# Minibinder design against a YopX protein domain-containing protein

The target is a YopX protein domain-containing protein from a marine sediment metagenome.

Target sequence: MTEKRETREIKFRLRLDNKIVGYEKWYSGERAEVTPDTPGDLYWRAKPVWLYSTDGKRWTPNIIFHNQKDPCTNRPDKNGAEIYEGDIIAPAFDRPWNYEVYWDDRDSSWRMRIWGEMQYDKTTALMFAERGAVFGNIYENPELIA

Starting minibinder: MDEDLSPEDRRKLRNAKRHLGHLRRALQRFRAEGDDEDAALARALAQGVVASIRKMFPDVEVDDEDLQ

Co-folded model of the target and the binder:
């Protein structure tokens, strides 16, 4: 008997410019059919749909207005908080710096860097954030990036 | 006013203060070693963390004299 394969979530943090306004995730519709007894916030579970949340906890199909999205990396920080593109994490591997989470096309991976760092060998793989904590992001907290 | 913070905000403040402490210790070390580039970076990042704490938590006192 094989275990069910966990599906990686397709999830985004939503912004109006530099203001975080909520979250968006894809729901595949793998649940049983909706019945008259289905709670109102679960009636969408019979079909694939985008779900929205202002707090990351309560999810409904009610669209949240936004003009920007930050992908979820699907990796948590040490506190279990989900890490999104543009998050600021510390500490990382071996330095006390404020690190930006970014996607590096050179190796198709999530990495961390001091803001503006262009040299690949001065960046660090996101997997080393497991002992760090998210404490801001580049949009709401520009003061954190020197 | 700290007791009015949500659990998530208390966690954010605690993490920011801990990180500020790490940057301060690094700054002191880099200054003592004469590593001017890393000292300047540590100072700038620590000043940013102080500014962030003051913006998000205006009733929390944060001393920045050692960052001058």
């Amino acid at each position: 008997m094989t275990e069910k394969r966990e599906t990686r979530e397709i999830k985004f943090r939503l912004r109006l410019d530099n203001k975080i306004v909520g979250y968006e995730k894809w729901y595949s519709g793998e649940r049983a059919e909706v019945t008259p007894d289905t709670p109102g916030d679960l009636y969408w579970r019979a079909k694939p749909v985008w779900l929205y949340s202002t707090d990351g906890k309560r999810w409904t199909p009610n669209i949240i207005f936004h003009n920007q999205k930050d992908p979820c990396t699907n990796r948590p920080d040490k506190n279990g908080a989900e890490i999104y593109e543009g998050d600021i994490i510390a500490p990382a591997f071996d330095r006390p710096w404020n690190y930006e989470v970014y996607w590096d096309d050179r190796d198709s991976s999530w990495r961390m860097r001091i803001w503006g760092e262009m040299q690949y060998d001065k960046t660090t793989a996101l997997m080393f954030a497991e002992r760090g904590a998210v404490f801001g992001n580049i949009y709401e907290n520009p003061e954190l990036i020197a | 006013m700290d007791e009015d913070l949500s659990p998530e905000d208390r966690r954010k403040l605690r993490n920011a203060k801990r990180h500020l402490g790490h940057l301060r210790r690094a700054l002191q070390r880099f200054r003592a070693e004469g590593d001017d580039e890393d000292a300047a970076l540590a100072r700038a990042l620590a000043q940013g963390v102080v500014a962030s704490i003051r913006k998000m938590f205006p009733d929390v006192e944060v001393d920045d004299e050692d960052l001058q």

All structures and outcomes described here are model predictions, not experimental results.

## Helix 1 beside the target's Pro96

Round 1 makes the mutation A26F in the binder's first helix, where Ala26 only grazes the target's Pro96. In the model, A26F appears detrimental to binding. The new ring packs against the target's Asp94 and Pro96, but the binder's Leu23 loses contact with the target's Trp97. The added bulk may hold the helix away from this loop, costing more than it contributes. Ala26 stays.

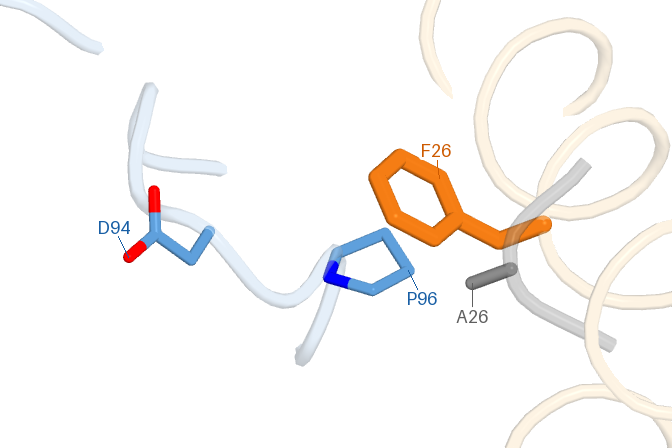
A26F beside the target's Asp94 and Pro96, with the old side chain gray, the new one orange and target residues blue. Here and below, any dashes link polar atoms that lie close in one sampled model; a bond that most other predictions lack is treated as absent in the text.

## Helix 2 against the target's Glu143 and Trp97

Round 2 tries A51K in the second helix, where Ala51 rests against the target's Glu143. The variant gives a predicted gain in affinity and becomes the best design so far. Lys51 still packs on Glu143, without forming a salt bridge. Elsewhere, the binder's Asn15 gains a hydrogen bond to the backbone of the target's Val134, its Ser52 gains one to the target's Asn141, and its Asp35 pairs with the target's Arg95. A long polar side chain may suit this position, though the local contact alone does not explain the gain.

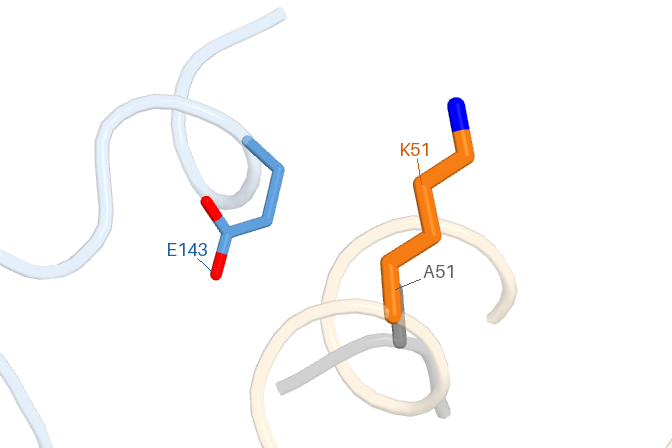
A51K and the target's Glu143.

Round 3 introduces L41V, where the binder's Leu41 packs on the target's Trp97. By the prediction, L41V likely disfavors complex formation. Val41 keeps the Trp97 contact and adds the target's Met118, while the binder's Asp38 now packs on the target's Arg95. However, the binder's His19 loses its hydrogen bond to the backbone of the target's Pro96, and its Leu45 leaves the target's Asn98. Valine is shorter and less suited to a helix, so it may alter how the binder sits. Leu41 is retained.

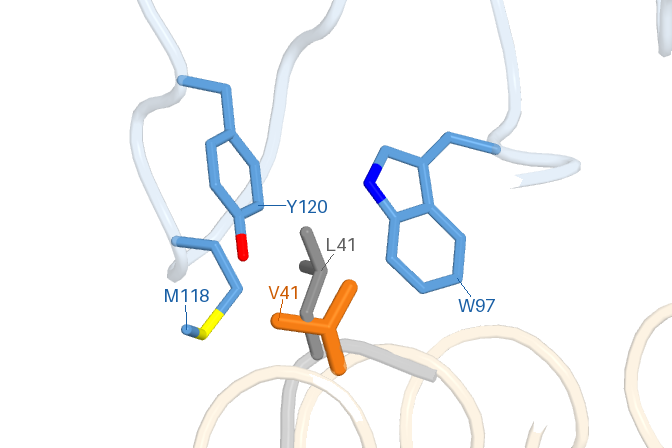
L41V with the target's Trp97, Met118 and Tyr120.

## Helix 1, from the Pro96–Trp97 contact to its N-terminal end

Round 4 tests L23F. The binder's Leu23 lies against both Pro96 and Trp97 of the target. The mutation is predicted to render the binder far less potent at binding the target, and it is dropped. The model cannot place the variant with confidence, so there are no new contacts to interpret. Phenylalanine is hydrophobic like leucine, which suggests that its larger, rigid ring does not fit here.

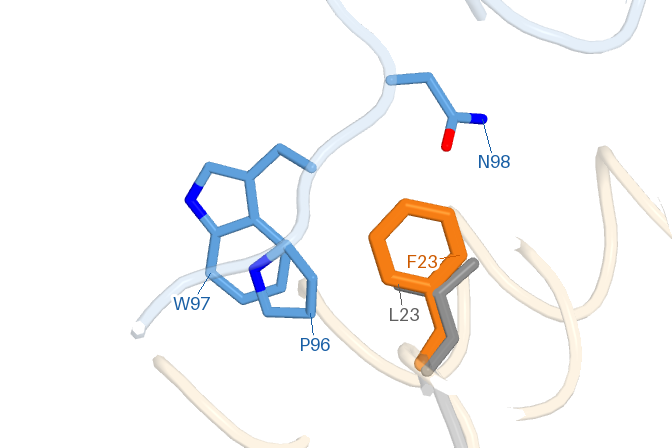
L23F laid onto the earlier design's pose, with the target's Pro96, Trp97 and Asn98.

Round 5 makes L23Q, replacing the same leucine against the target's Pro96 and Trp97. L23Q appears strongly detrimental to predicted binding, and again no reliable arrangement emerges. Glutamine is nearer to leucine in size but would put a polar amide against nonpolar rings. Together, the two variants suggest that position 23 needs both a compact shape and a hydrophobic surface, so Leu23 stays.

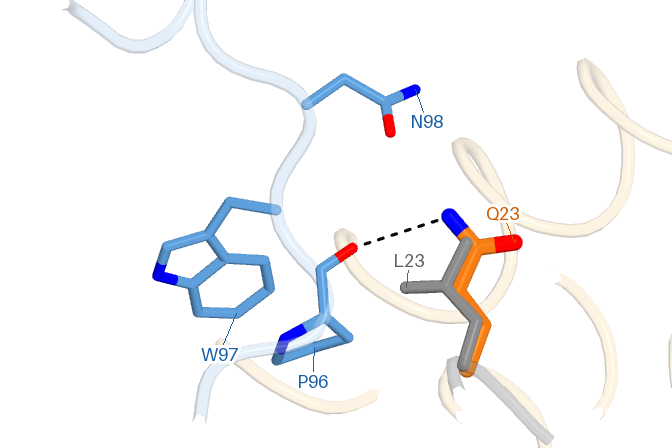
L23Q with the target's Pro96, Trp97 and Asn98.

Round 6 tries E8P near the start of helix 1, where the binder's Glu8 has no lasting contact with the target. The variant's predicted affinity is about level with the best design so far, and it is not adopted. Pro8 also stays clear of the target. Proline is often tolerated in a helix's first turn, which may explain the indifference. The hydrogen bond from the binder's Asn15 to the target's Val134 disappears at no evident cost.

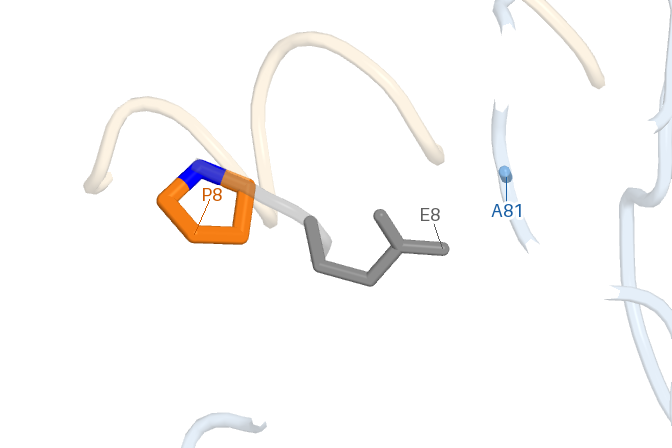
E8P and the target's Ala81.

## Helix 2 along the target's Arg95 to Asn98

Round 7 combines D38L/L41K. The binder's Asp38 forms a salt bridge with the target's Arg95, and both Asp38 and Leu41 pack on the target's Trp97. According to the model, the pair likely disfavors complex formation by a wide margin, and neither mutation is kept. The variant has no dependable bound position. D38L removes a charge partner for Arg95, while L41K puts a positive charge where a hydrophobic side chain meets the tryptophan. Either could be responsible, and this round cannot separate them.

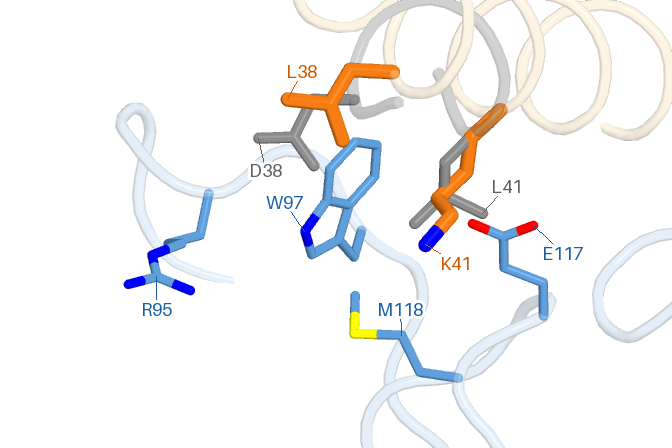
D38L/L41K with the target's Arg95, Trp97, Glu117 and Met118.

Round 8 introduces L45F, where the binder's Leu45 touches the target's Trp97 and Asn98. L45F is expected to render the binder more potent at binding the target, and it joins A51K in the best design so far. Phe45 keeps both contacts, extends to the target's Ile114, and hydrogen-bonds to Asn98 through its backbone. The ring probably fills space that leucine leaves open. The same swap fares badly at position 23, so room for an aromatic group has to be judged site by site.

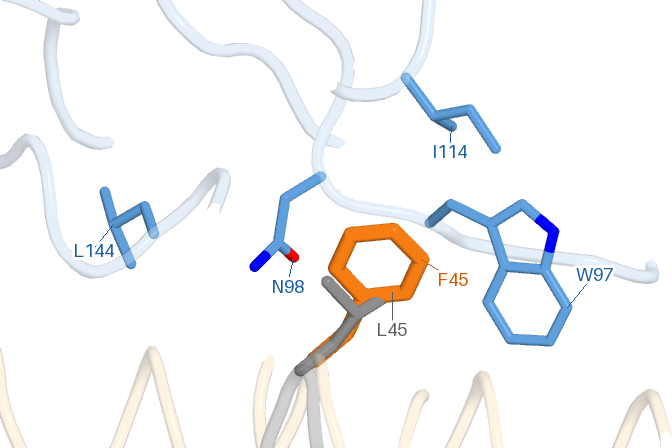
L45F among the target's Trp97, Asn98, Ile114 and Leu144.

## Helix 1 near the target's Lys78 and Asn79

Round 9 pairs P7D/N15D. The binder's Pro7 makes no steady contact, and its Asn15 only brushes the target's Asn79, Ala133, Val134 and Phe135. The pair appears beneficial to binding in the model, and both mutations carry forward.

Asp7 remains out of contact, whereas Asp15 forms a salt bridge with the target's Lys78, hydrogen-bonds to its Asn79 and packs on its Ala133. The binder's Phe45 also gains the target's Ala146. In exchange, the hydrogen bonds from the binder's Phe45 and Ser52 to the target's Asn98 and Asn141 are lost, as is the packing of its Val49 on the target's Leu144. An acid plausibly suits Lys78, which also has the binder's positive Arg18 close by. Yet Asp7 could help by stabilizing the start of the helix, so neither mutation can take sole credit.

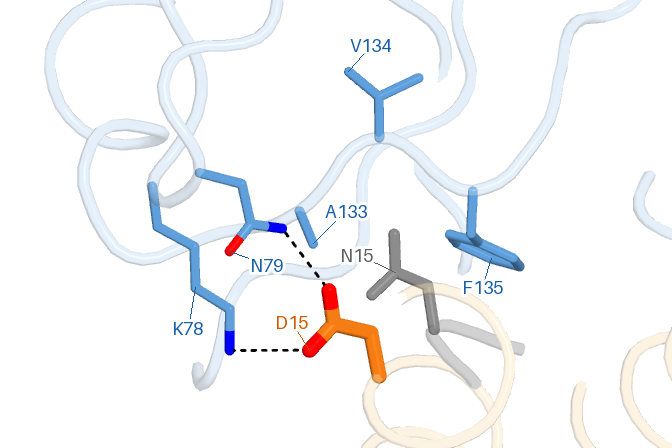
N15D with the target's Lys78, Asn79, Ala133, Val134 and Phe135.

## The target-facing side of helix 2

Round 10 tests A42R, where the binder's Ala42 sits against the target's Trp97. The variant shows a large loss of predicted affinity and is set aside. The model finds no convincing way to seat it on the target. Arginine can stack on tryptophan when there is room, but a spot where alanine's methyl group already touches the ring probably has little to spare.

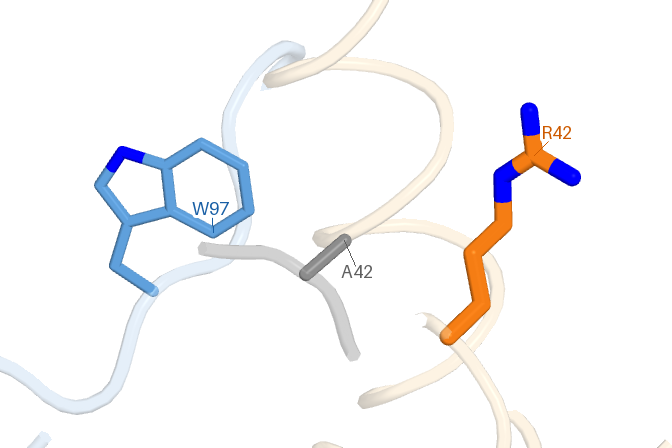
A42R laid onto the earlier design's pose, beside the target's Trp97.

Round 11 makes K51E, reversing the charge of the binder residue that packs on the target's Glu143. The prediction is that K51E likely leaves complex formation about unaffected, and Lys51 stays. Glu51 packs on Glu143 just as lysine does, despite the like charge. This argues against charge attraction as the source of the gain in round 2. What the two residues share, a long side chain with a polar tip, may matter more.

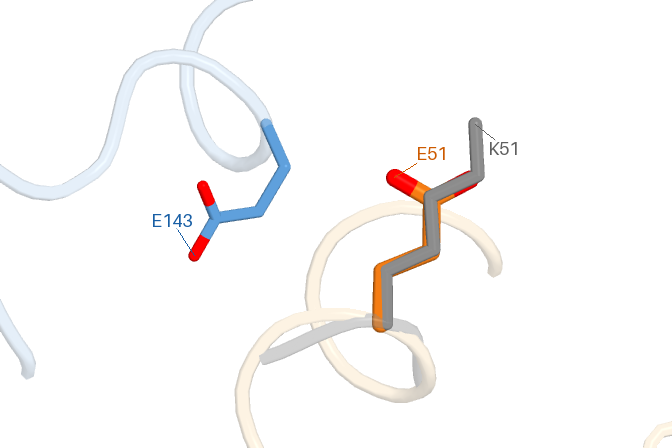
K51E and the target's Glu143.

## The edge of the interface at the target's Asn79

Round 12 tries R11F in helix 1, where the binder's Arg11 packs on the target's Asn79. The mutation is computed to render the binder much less potent at binding the target, so Arg11 is kept. Phe11 finds no stable contact and the binder shifts. Its Asp15 loses both the target's Lys78 and Ala133, and its His22 comes off the target's Pro96. Arginine's flexible, polar side chain may help position this end of the helix in a way that a nonpolar ring cannot.

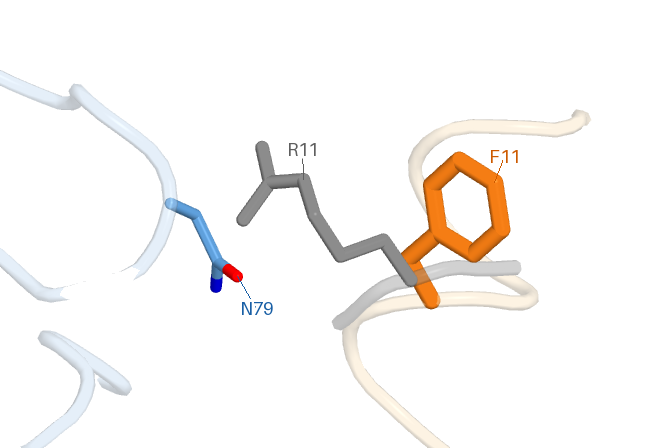
R11F and the target's Asn79.

## Helix 2 between the target's Trp97 and its C-terminal residues

Round 13 introduces F45V. The binder's Phe45 spans the target's Trp97, Asn98, Ile114 and Ala146. F45V appears severely detrimental to modelled binding and is discarded. Val45 touches only Ala146, so it is probably too short to bridge these parts of the target surface.

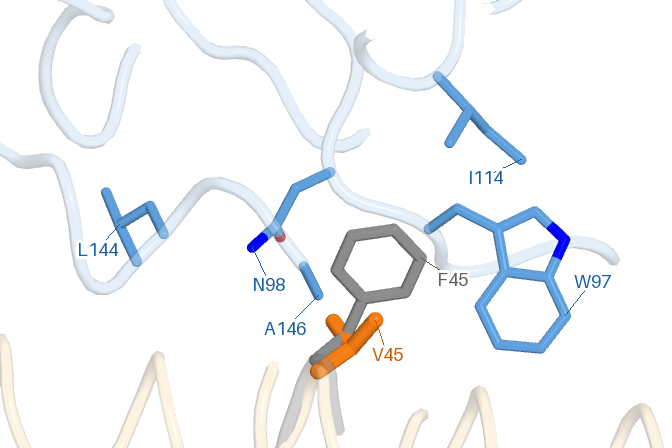
F45V with the target's Trp97, Asn98, Ile114, Leu144 and Ala146.

Round 14 tests A44F, where the binder's Ala44 makes only glancing contact with the target's Ala146. The variant loses predicted affinity, and Ala44 stays. Phe44 packs on the target's Trp115, Ile145 and Ala146. Its neighbor Phe45 regains the backbone hydrogen bond to the target's Asn98 but gives up Ala146. The two rings may compete for space, though the contacts do not clearly account for the loss.

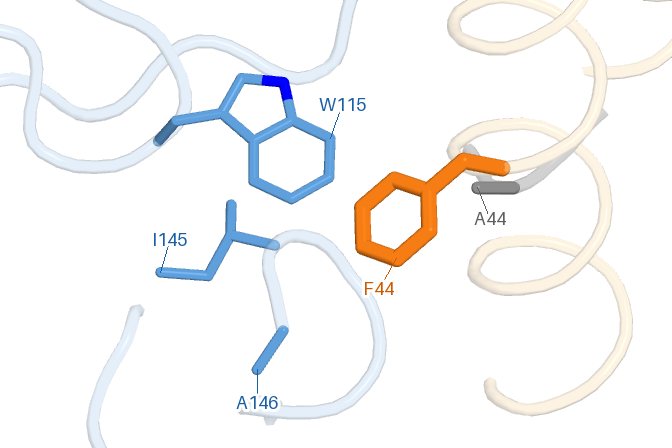
A44F against the target's Trp115, Ile145 and Ala146.

Round 15 makes K51M, where the binder's Lys51 packs on the target's Glu143. In the prediction, K51M likely disfavors complex formation strongly, and it is not carried forward. The binder adopts a different pose in which Met51 has no consistent target contact. Methionine is long like lysine and glutamate but uncharged, so length alone does not seem to be enough. A larger hydrophobic group here may encourage another arrangement, although the contacts leave the cause open.

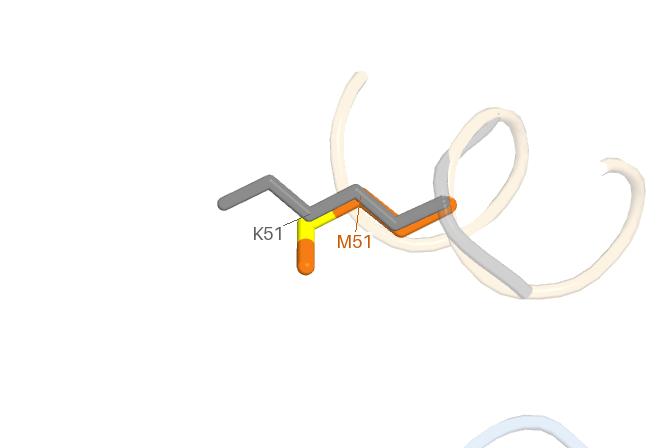
K51M with the previous binder laid onto the new pose, where no target residue is close enough to be drawn.

Round 16 tries F45L, restoring the original residue where the binder's Phe45 contacts the target's Trp97, Asn98, Ile114 and Ala146. F45L is predicted to render the binder less potent at binding the target, so Phe45 remains. Leu45 keeps Trp97, Asn98 and Ala146 but misses Ile114. The order of phenylalanine, then leucine, then valine suggests that this site rewards filling the space out to Ile114.

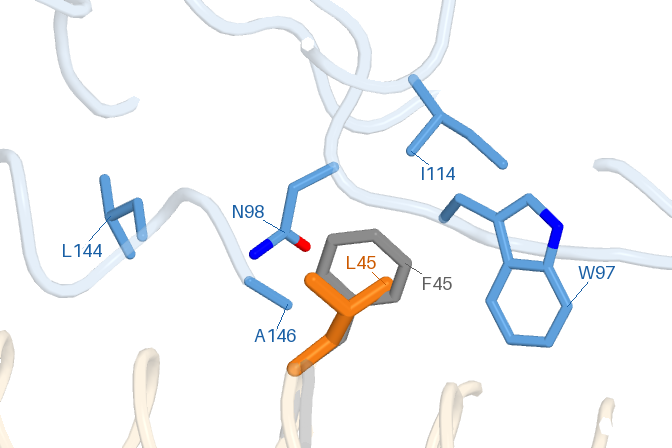
F45L with the target's Trp97, Asn98, Ile114, Leu144 and Ala146.

## What the target asks of a binder

The best design overall comes from round 9 and carries P7D/N15D/L45F/A51K. Its predicted binding is far better than that of the starting design, and its interface is modelled with confidence.

Final minibinder: MDEDLSDEDRRKLRDAKRHLGHLRRALQRFRAEGDDEDAALARAFAQGVVKSIRKMFPDVEVDDEDLQ

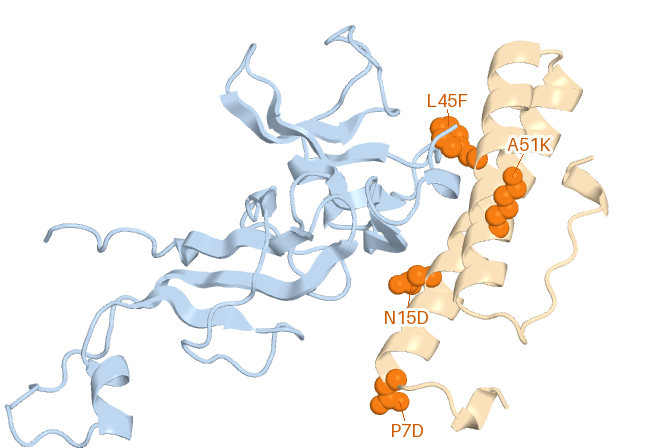
The whole final complex, with the target pale blue, the binder pale orange and side chains that differ from the start as orange spheres.

The predictions favor a close hydrophobic fit around the target's Pro96 and Trp97. On the binder, that means leucine at 23 and 41, alanine at 26 and 42, and phenylalanine at 45 reaching toward the target's Ile114. The binder's His19, His22, Phe30 and Val49 add packing in and around this patch but were not varied.

Around that center, the predictions favor polar and charged residues. The binder's Arg11 and Asp15 meet the target's Asn79, with Asp15 also pairing with Lys78, and its Asp38 pairs with the target's Arg95. The mutations at 15 and 38 were tested only alongside others, so their individual value is uncertain. The binder's Arg29 and Lys55, also unvaried, form salt bridges with the target's Asp94 and Glu143. Binder position 51 does about equally well with lysine or glutamate.

The predictions argue against phenylalanine at binder positions 11, 23, 26 and 44, glutamine at 23, arginine at 42 and methionine at 51, as well as shorter side chains at 41 and 45 and the D38L/L41K pair. Added contact is favored only where it fits: rings at 26 and 44 both touch more of the target, yet both lower predicted affinity.